Tuning a minibinder against a fish galectin

The target is a galectin from teleost fish (Teleostei).

Target sequence: VFFAIRGAQYIYTILVNGPLPYDLPLHAGIMPRLLITIVGEPVPGGNRFHVDFVREHDVVFHFNPRFHENTIVRNTQLGGCWGPEEREGGFPFVQGRQFELKILVETDGFKVAMDGVHLLEFEHRTGGMEDVTRLHIEGDLILFSAAPSMI

Starting minibinder: SEEEDELIKRNFKRMSRRYRQLVMRLIDRELRIVEKEMAEGDKYSEEEREENREMYRQLKKFKRMLLPYLN

All structures and changes in binding described here are computational predictions, and none has been checked by measurement.

Step 1 is N11R+R14K+L22A. Binder N11 hydrogen-bonds to the backbone of target L15 and V16, while R14 rests on target P19 and L22 on target V43 and D140. The variant scores below the starting design, which remains the incumbent. No reliable binding pose emerges. Losing the asparagine's hydrogen bonds or the leucine's bulk could each be responsible.

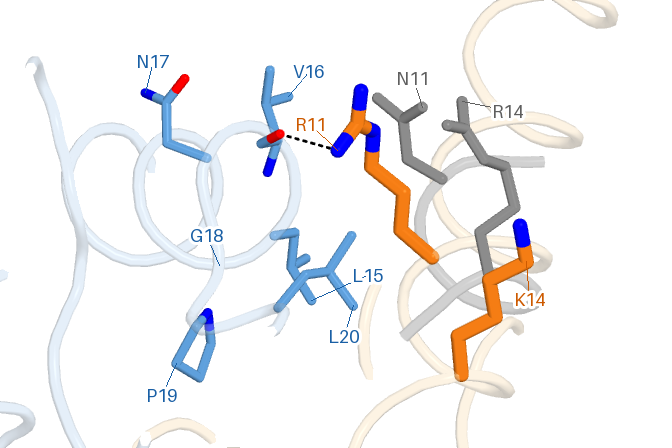
N11R and R14K near target L15 through L20, with old side chains in gray, new ones in orange and target residues in blue. The close-ups each come from a single predicted structure, whose polar contacts are dashed; some don't hold up in repeat predictions, and the text doesn't count them.

Step 2 makes R14E alone, reversing the charge of the helix 1 residue lying against target P19. This is predicted to be neutral, and the incumbent stays. The glutamate only grazes P19, so neither that contact nor the positive charge seems essential.

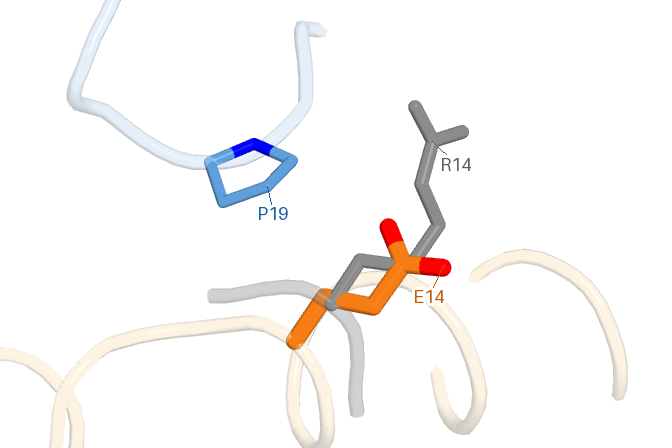
R14E beside target P19.

Step 3 is E51M+Q58K, both in helix 3. E51 has no consistent partner, and Q58 touches target A8. Predicted affinity is essentially unchanged, so neither is kept. The methionine finds no partner either, while lysine takes over the A8 contact, as another long side chain reasonably might.

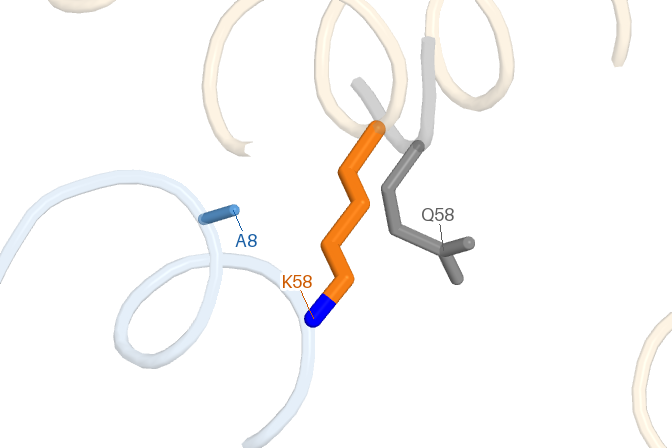
Q58K beside target A8.

Step 4 tries I8A+Y19E. Binder I8 sits against target Y12, L15 and V16, and Y19 against target P19 and L20. By the model, the variant is far less likely to bind, and it is dropped. It has no dependable pose, probably because nonpolar surface is stripped from two patches at once and a charge is placed against one.

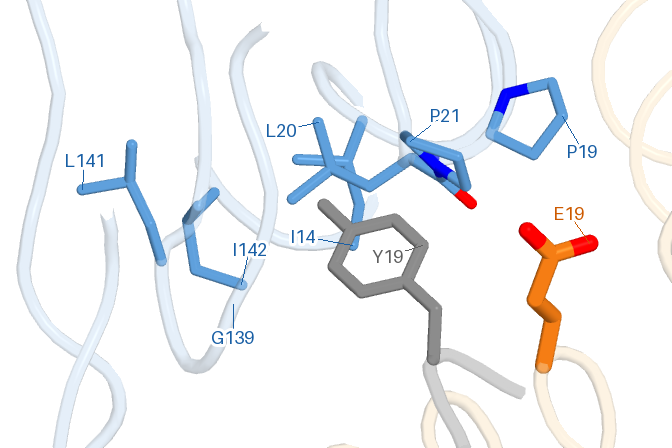
Y19E among target I14, P19, L20, P21, G139, L141 and I142.

Step 5, G41P, alters a binder loop residue with no lasting target contact. It scores level with the incumbent and is not adopted. The proline also stays clear of the target, and although binder N11 picks up target P19, stiffening this loop appears to matter little.

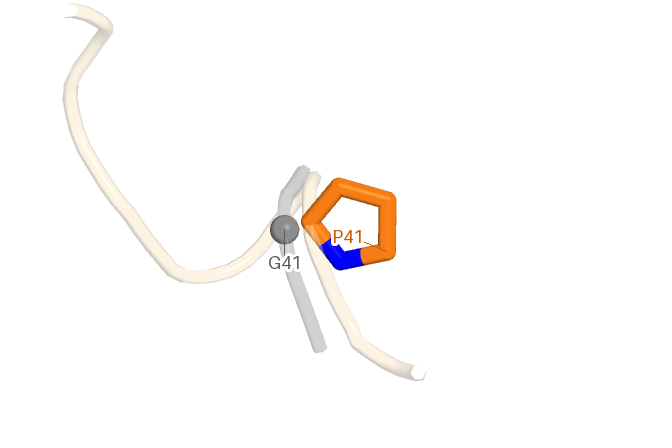
G41P, with no target residue near enough to draw.

Step 6 is L22Y+E51D. L22, in helix 2, lies on target V43 and D140, while E51 has no regular contact. Predicted affinity decreases, and the incumbent holds. The binder shifts, putting the tyrosine on target P44 and I142 and pulling binder L26 off target V43. With D51 still unengaged, the oversized ring is the likelier cause.

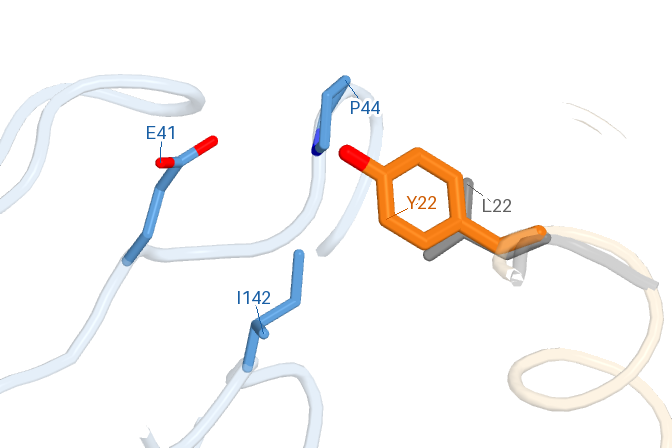
L22Y near target E41, P44 and I142, with the old binder overlaid on the new pose.

Step 7, V23F, enlarges a helix 2 residue that just brushes target I14 and L15. The mutation is predicted to destabilize the complex and is discarded. The model cannot place the binder with confidence, so what looks like spare room may be too tight for a ring.

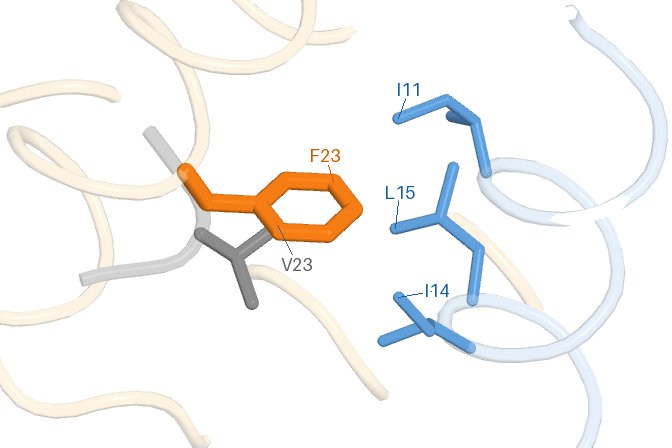
V23F near target I11, I14 and L15.

Step 8 combines F12I+M15L. Binder F12 skims target L15, and M15, in the loop after helix 1, leans on target P19. The pair scores below the incumbent and is set aside. No clear pose results. Both replacements are still hydrophobic, which hints at a problem of shape, though either could be the source.

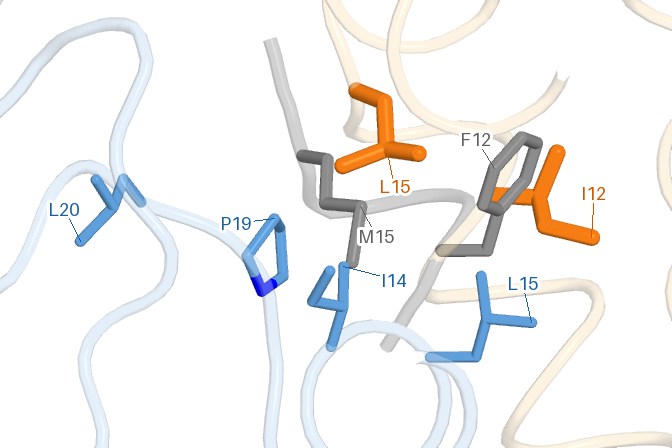
M15L and F12I near target I14, L15, P19 and L20.

Step 9 is L66F, at a helix 3 position touching target L15. It is predicted to be deleterious and is not kept. The pose becomes uncertain. As at position 23, an aromatic ring may crowd the space around target L15.

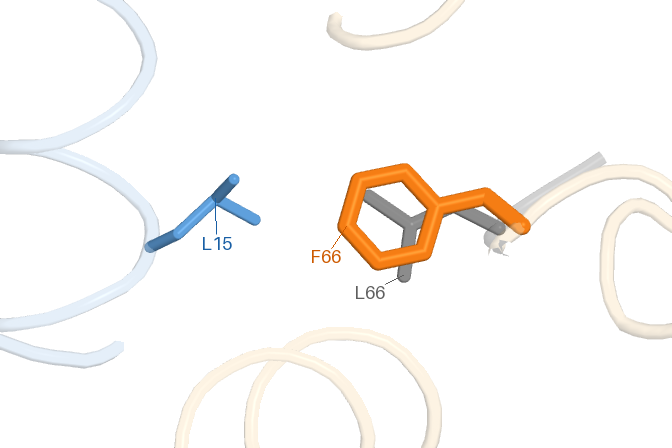
L66F beside target L15.

Step 10, I8T, revisits the isoleucine that meets target Y12, L15 and V16. Predicted affinity holds about steady, leaving the incumbent in place. Threonine keeps Y12 and L15 but lets go of V16, perhaps getting by on its similar branched shape. This tolerance casts suspicion on Y19E in step 4, although alanine is a deeper cut than threonine.

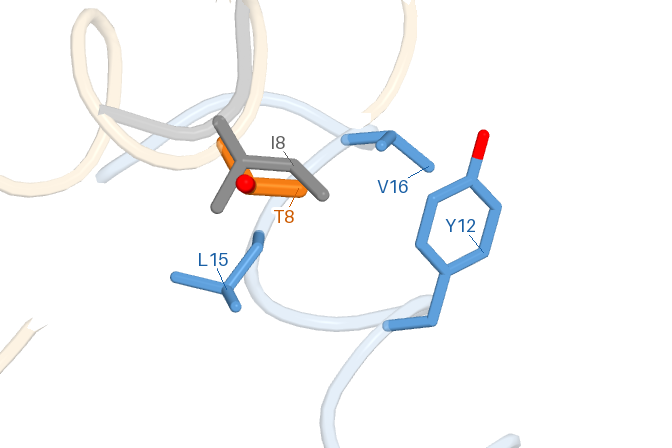
I8T against target Y12, L15 and V16.

Step 11 is L7M+R29I. L7, in helix 1, hardly reaches target V16, and R29, in helix 2, lies against target P44. The variant scores above the starting design and becomes the incumbent. M7 now settles onto V16, whereas I29 has no stable contact and binder L26 loses target V43. Methionine's longer reach is the more plausible source of the gain.

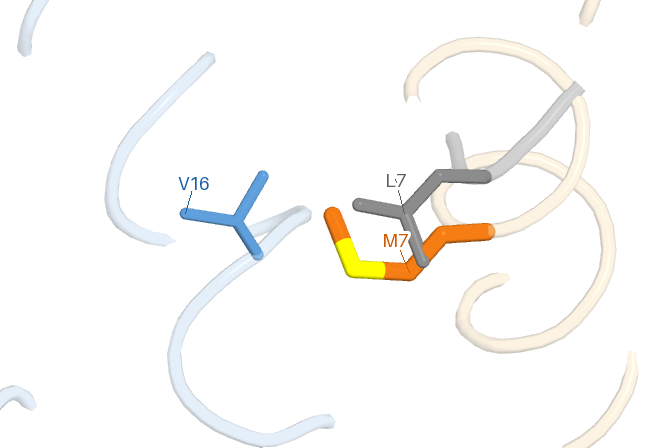
L7M beside target V16.

Step 12 brings F12L+E51M+L59M. Binder F12 grazes target L15, E51 has no settled partner, and L59 touches target A8. Predicted affinity increases, and all three are carried forward. M59 spans target A8 and I11, M51 reaches target V1 and I5, and L12 remains marginal. Binder E37 and Y44 also engage target V1, while M7 slips off target V16. Added nonpolar contact from helix 3 may help, but no single mutation can be credited, and E51M brought no gain in step 3.

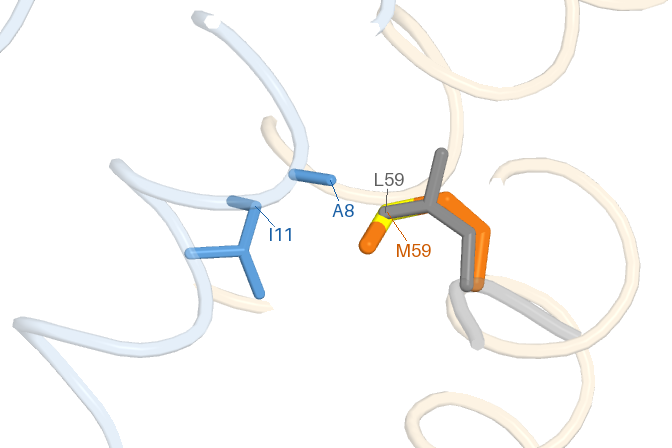
L59M against target A8 and I11.

Step 13, I29R, returns the original arginine to a position where isoleucine makes no persistent contact. The reversion is predicted to be beneficial and gives a new incumbent. R29 again lies on target P44, presumably because its long chain can bridge the gap. Binder M7 regains target V16 and M15 adds target I14, while E37 and Y44 release target V1. In hindsight, L7M probably carried step 11.

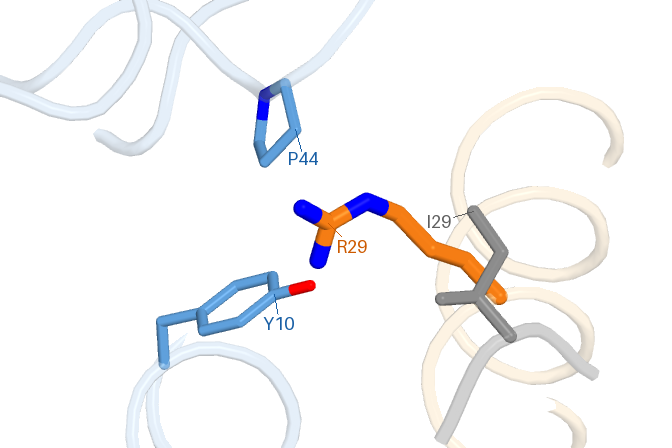
I29R near target Y10 and P44.

Step 14 is R18L, replacing the helix 2 arginine that forms a salt bridge with target D140. Predicted affinity decreases sharply, and the arginine stays. Leucine finds target V43, but the binder shifts and the backbone hydrogen bond between binder S16 and target L20 disappears. The charge pair seems to hold the binder in register in a way a greasy contact cannot.

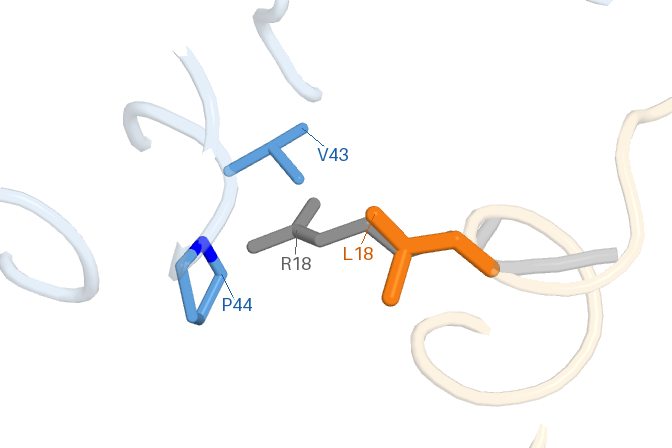
R18L near target V43 and P44, with the old binder overlaid on the new pose.

Step 15 tries L12Y+L22R+E54W. Binder L12 is at the fringe of target L15, L22 covers target V43 and D140, and E54 has no steady partner. The variant scores far below the incumbent and is dropped. It yields no trustworthy pose. Arginine might seem a match for D140, but it also puts charge against V43, and the two new rings could be at fault too.

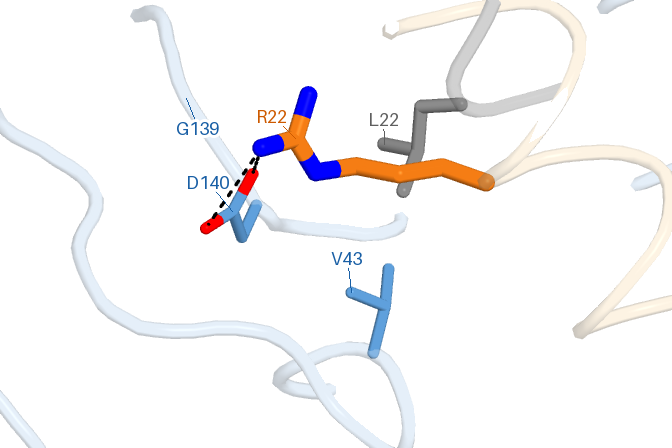
L22R near target V43, G139 and D140.

Step 16 is E4L+M15I+M59V. Binder E4 touches and hydrogen-bonds to target Y12, M15 contacts target I14, L15 and P19, and M59 contacts target A8 and I11. The set is predicted to destabilize the complex strongly, so the incumbent stands. No firm pose is found. Leucine cannot make the hydrogen bond, and shorter, branched side chains may fail to reach where the methionines did.

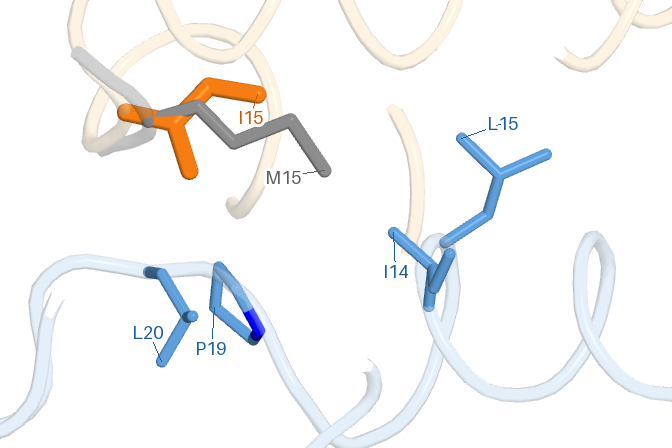
M15I near target I14, L15, P19 and L20, with the variant overlaid on the earlier pose.

Step 17 makes R18Q+L22G+M59H. R18 pairs with target D140, L22 rests on target V43 and D140, and M59 on target A8 and I11. The model finds this variant much less likely to bind, and it is discarded. The binder shifts, Q18 and G22 make only glancing contacts, and H59 keeps just A8. The lost salt bridge could suffice, as in step 14, though a helix-weakening glycine may add to the cost.

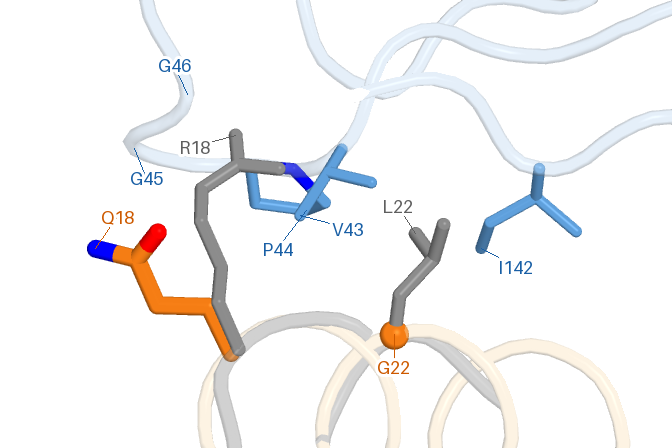
R18Q and L22G near target V43, P44, G45, G46 and I142, with the old binder overlaid on the new pose.

Step 18 is R14Y+L22F+L26K. Binder R14 brushes target L20 and P21, L22 meets target V43 and D140, and L26 nestles among target Y10, I11, V43 and P44. The combination is predicted to be strongly deleterious and is not adopted. The pose is left unresolved. A lysine charge in that nonpolar pocket is a likely problem, as is another ring at position 22.

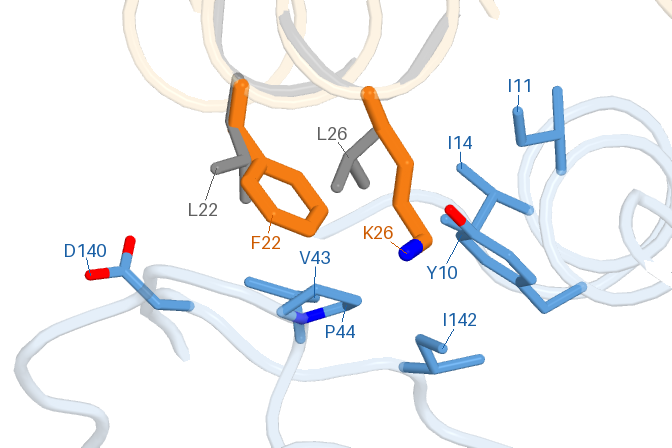
L26K and L22F near target Y10, I11, I14, V43, P44, D140 and I142, with the variant overlaid on the earlier pose.

Step 19, E30D, shortens a helix 2 glutamate that lies against target G7, Y10 and I11 and hydrogen-bonds to Y10. Predicted affinity decreases steeply, and the incumbent is retained. Aspartate loses Y10 and only skims target F3, G7 and I11, while binder L26 comes off target V43. Since the charge is the same, reach appears to be what counts.

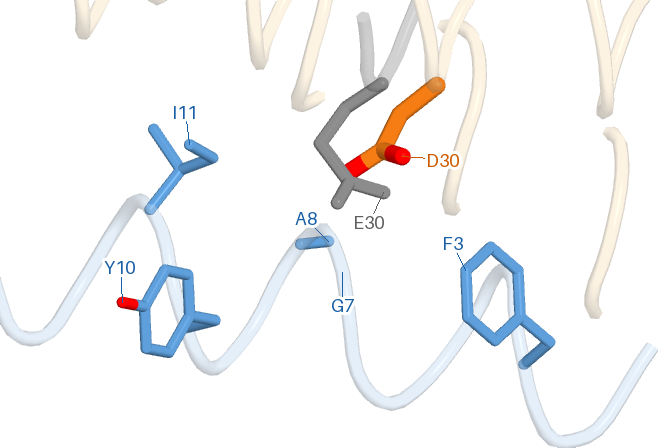
E30D near target F3, G7, A8, Y10 and I11.

The best design is the incumbent from step 13, carrying L7M+F12L+E51M+L59M. It scores far above the start, with a confidently predicted interface.

Final minibinder: SEEEDEMIKRNLKRMSRRYRQLVMRLIDRELRIVEKEMAEGDKYSEEEREMNREMYRQMKKFKRMLLPYLN

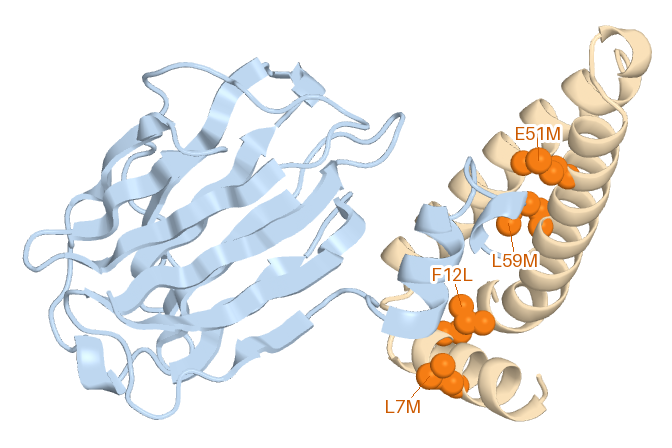
The final complex, with the target in pale blue, the binder in pale orange and side chains that differ from the start as orange spheres.

The predictions favor a closely fitted nonpolar surface held by a few polar anchors. The clearest requirements are on binder helix 2: arginine at 18 for target D140, glutamate at 30 to reach target Y10, and arginine over isoleucine at 29 for target P44. Binder E4 and N11 supply further hydrogen bonds, to target Y12 and the backbone of target L15 and V16, though neither was changed alone.

For the packing, the models favor keeping binder Y19 on target I14, P19 and L20, and leucines at 22 and 26 around target V43. Flexible methionines at binder 7, 15, 55 and 59 fit the target's shallow nonpolar patches, and binder I27 and F62 cover target I11. Much of this evidence comes from combined mutations. Binder positions 8, 14, 41 and 58 tolerate some change. The things to avoid are rings at 23 and 66, and probably at 22, charges at 19 or 26, and any replacement that costs a polar anchor its charge or reach.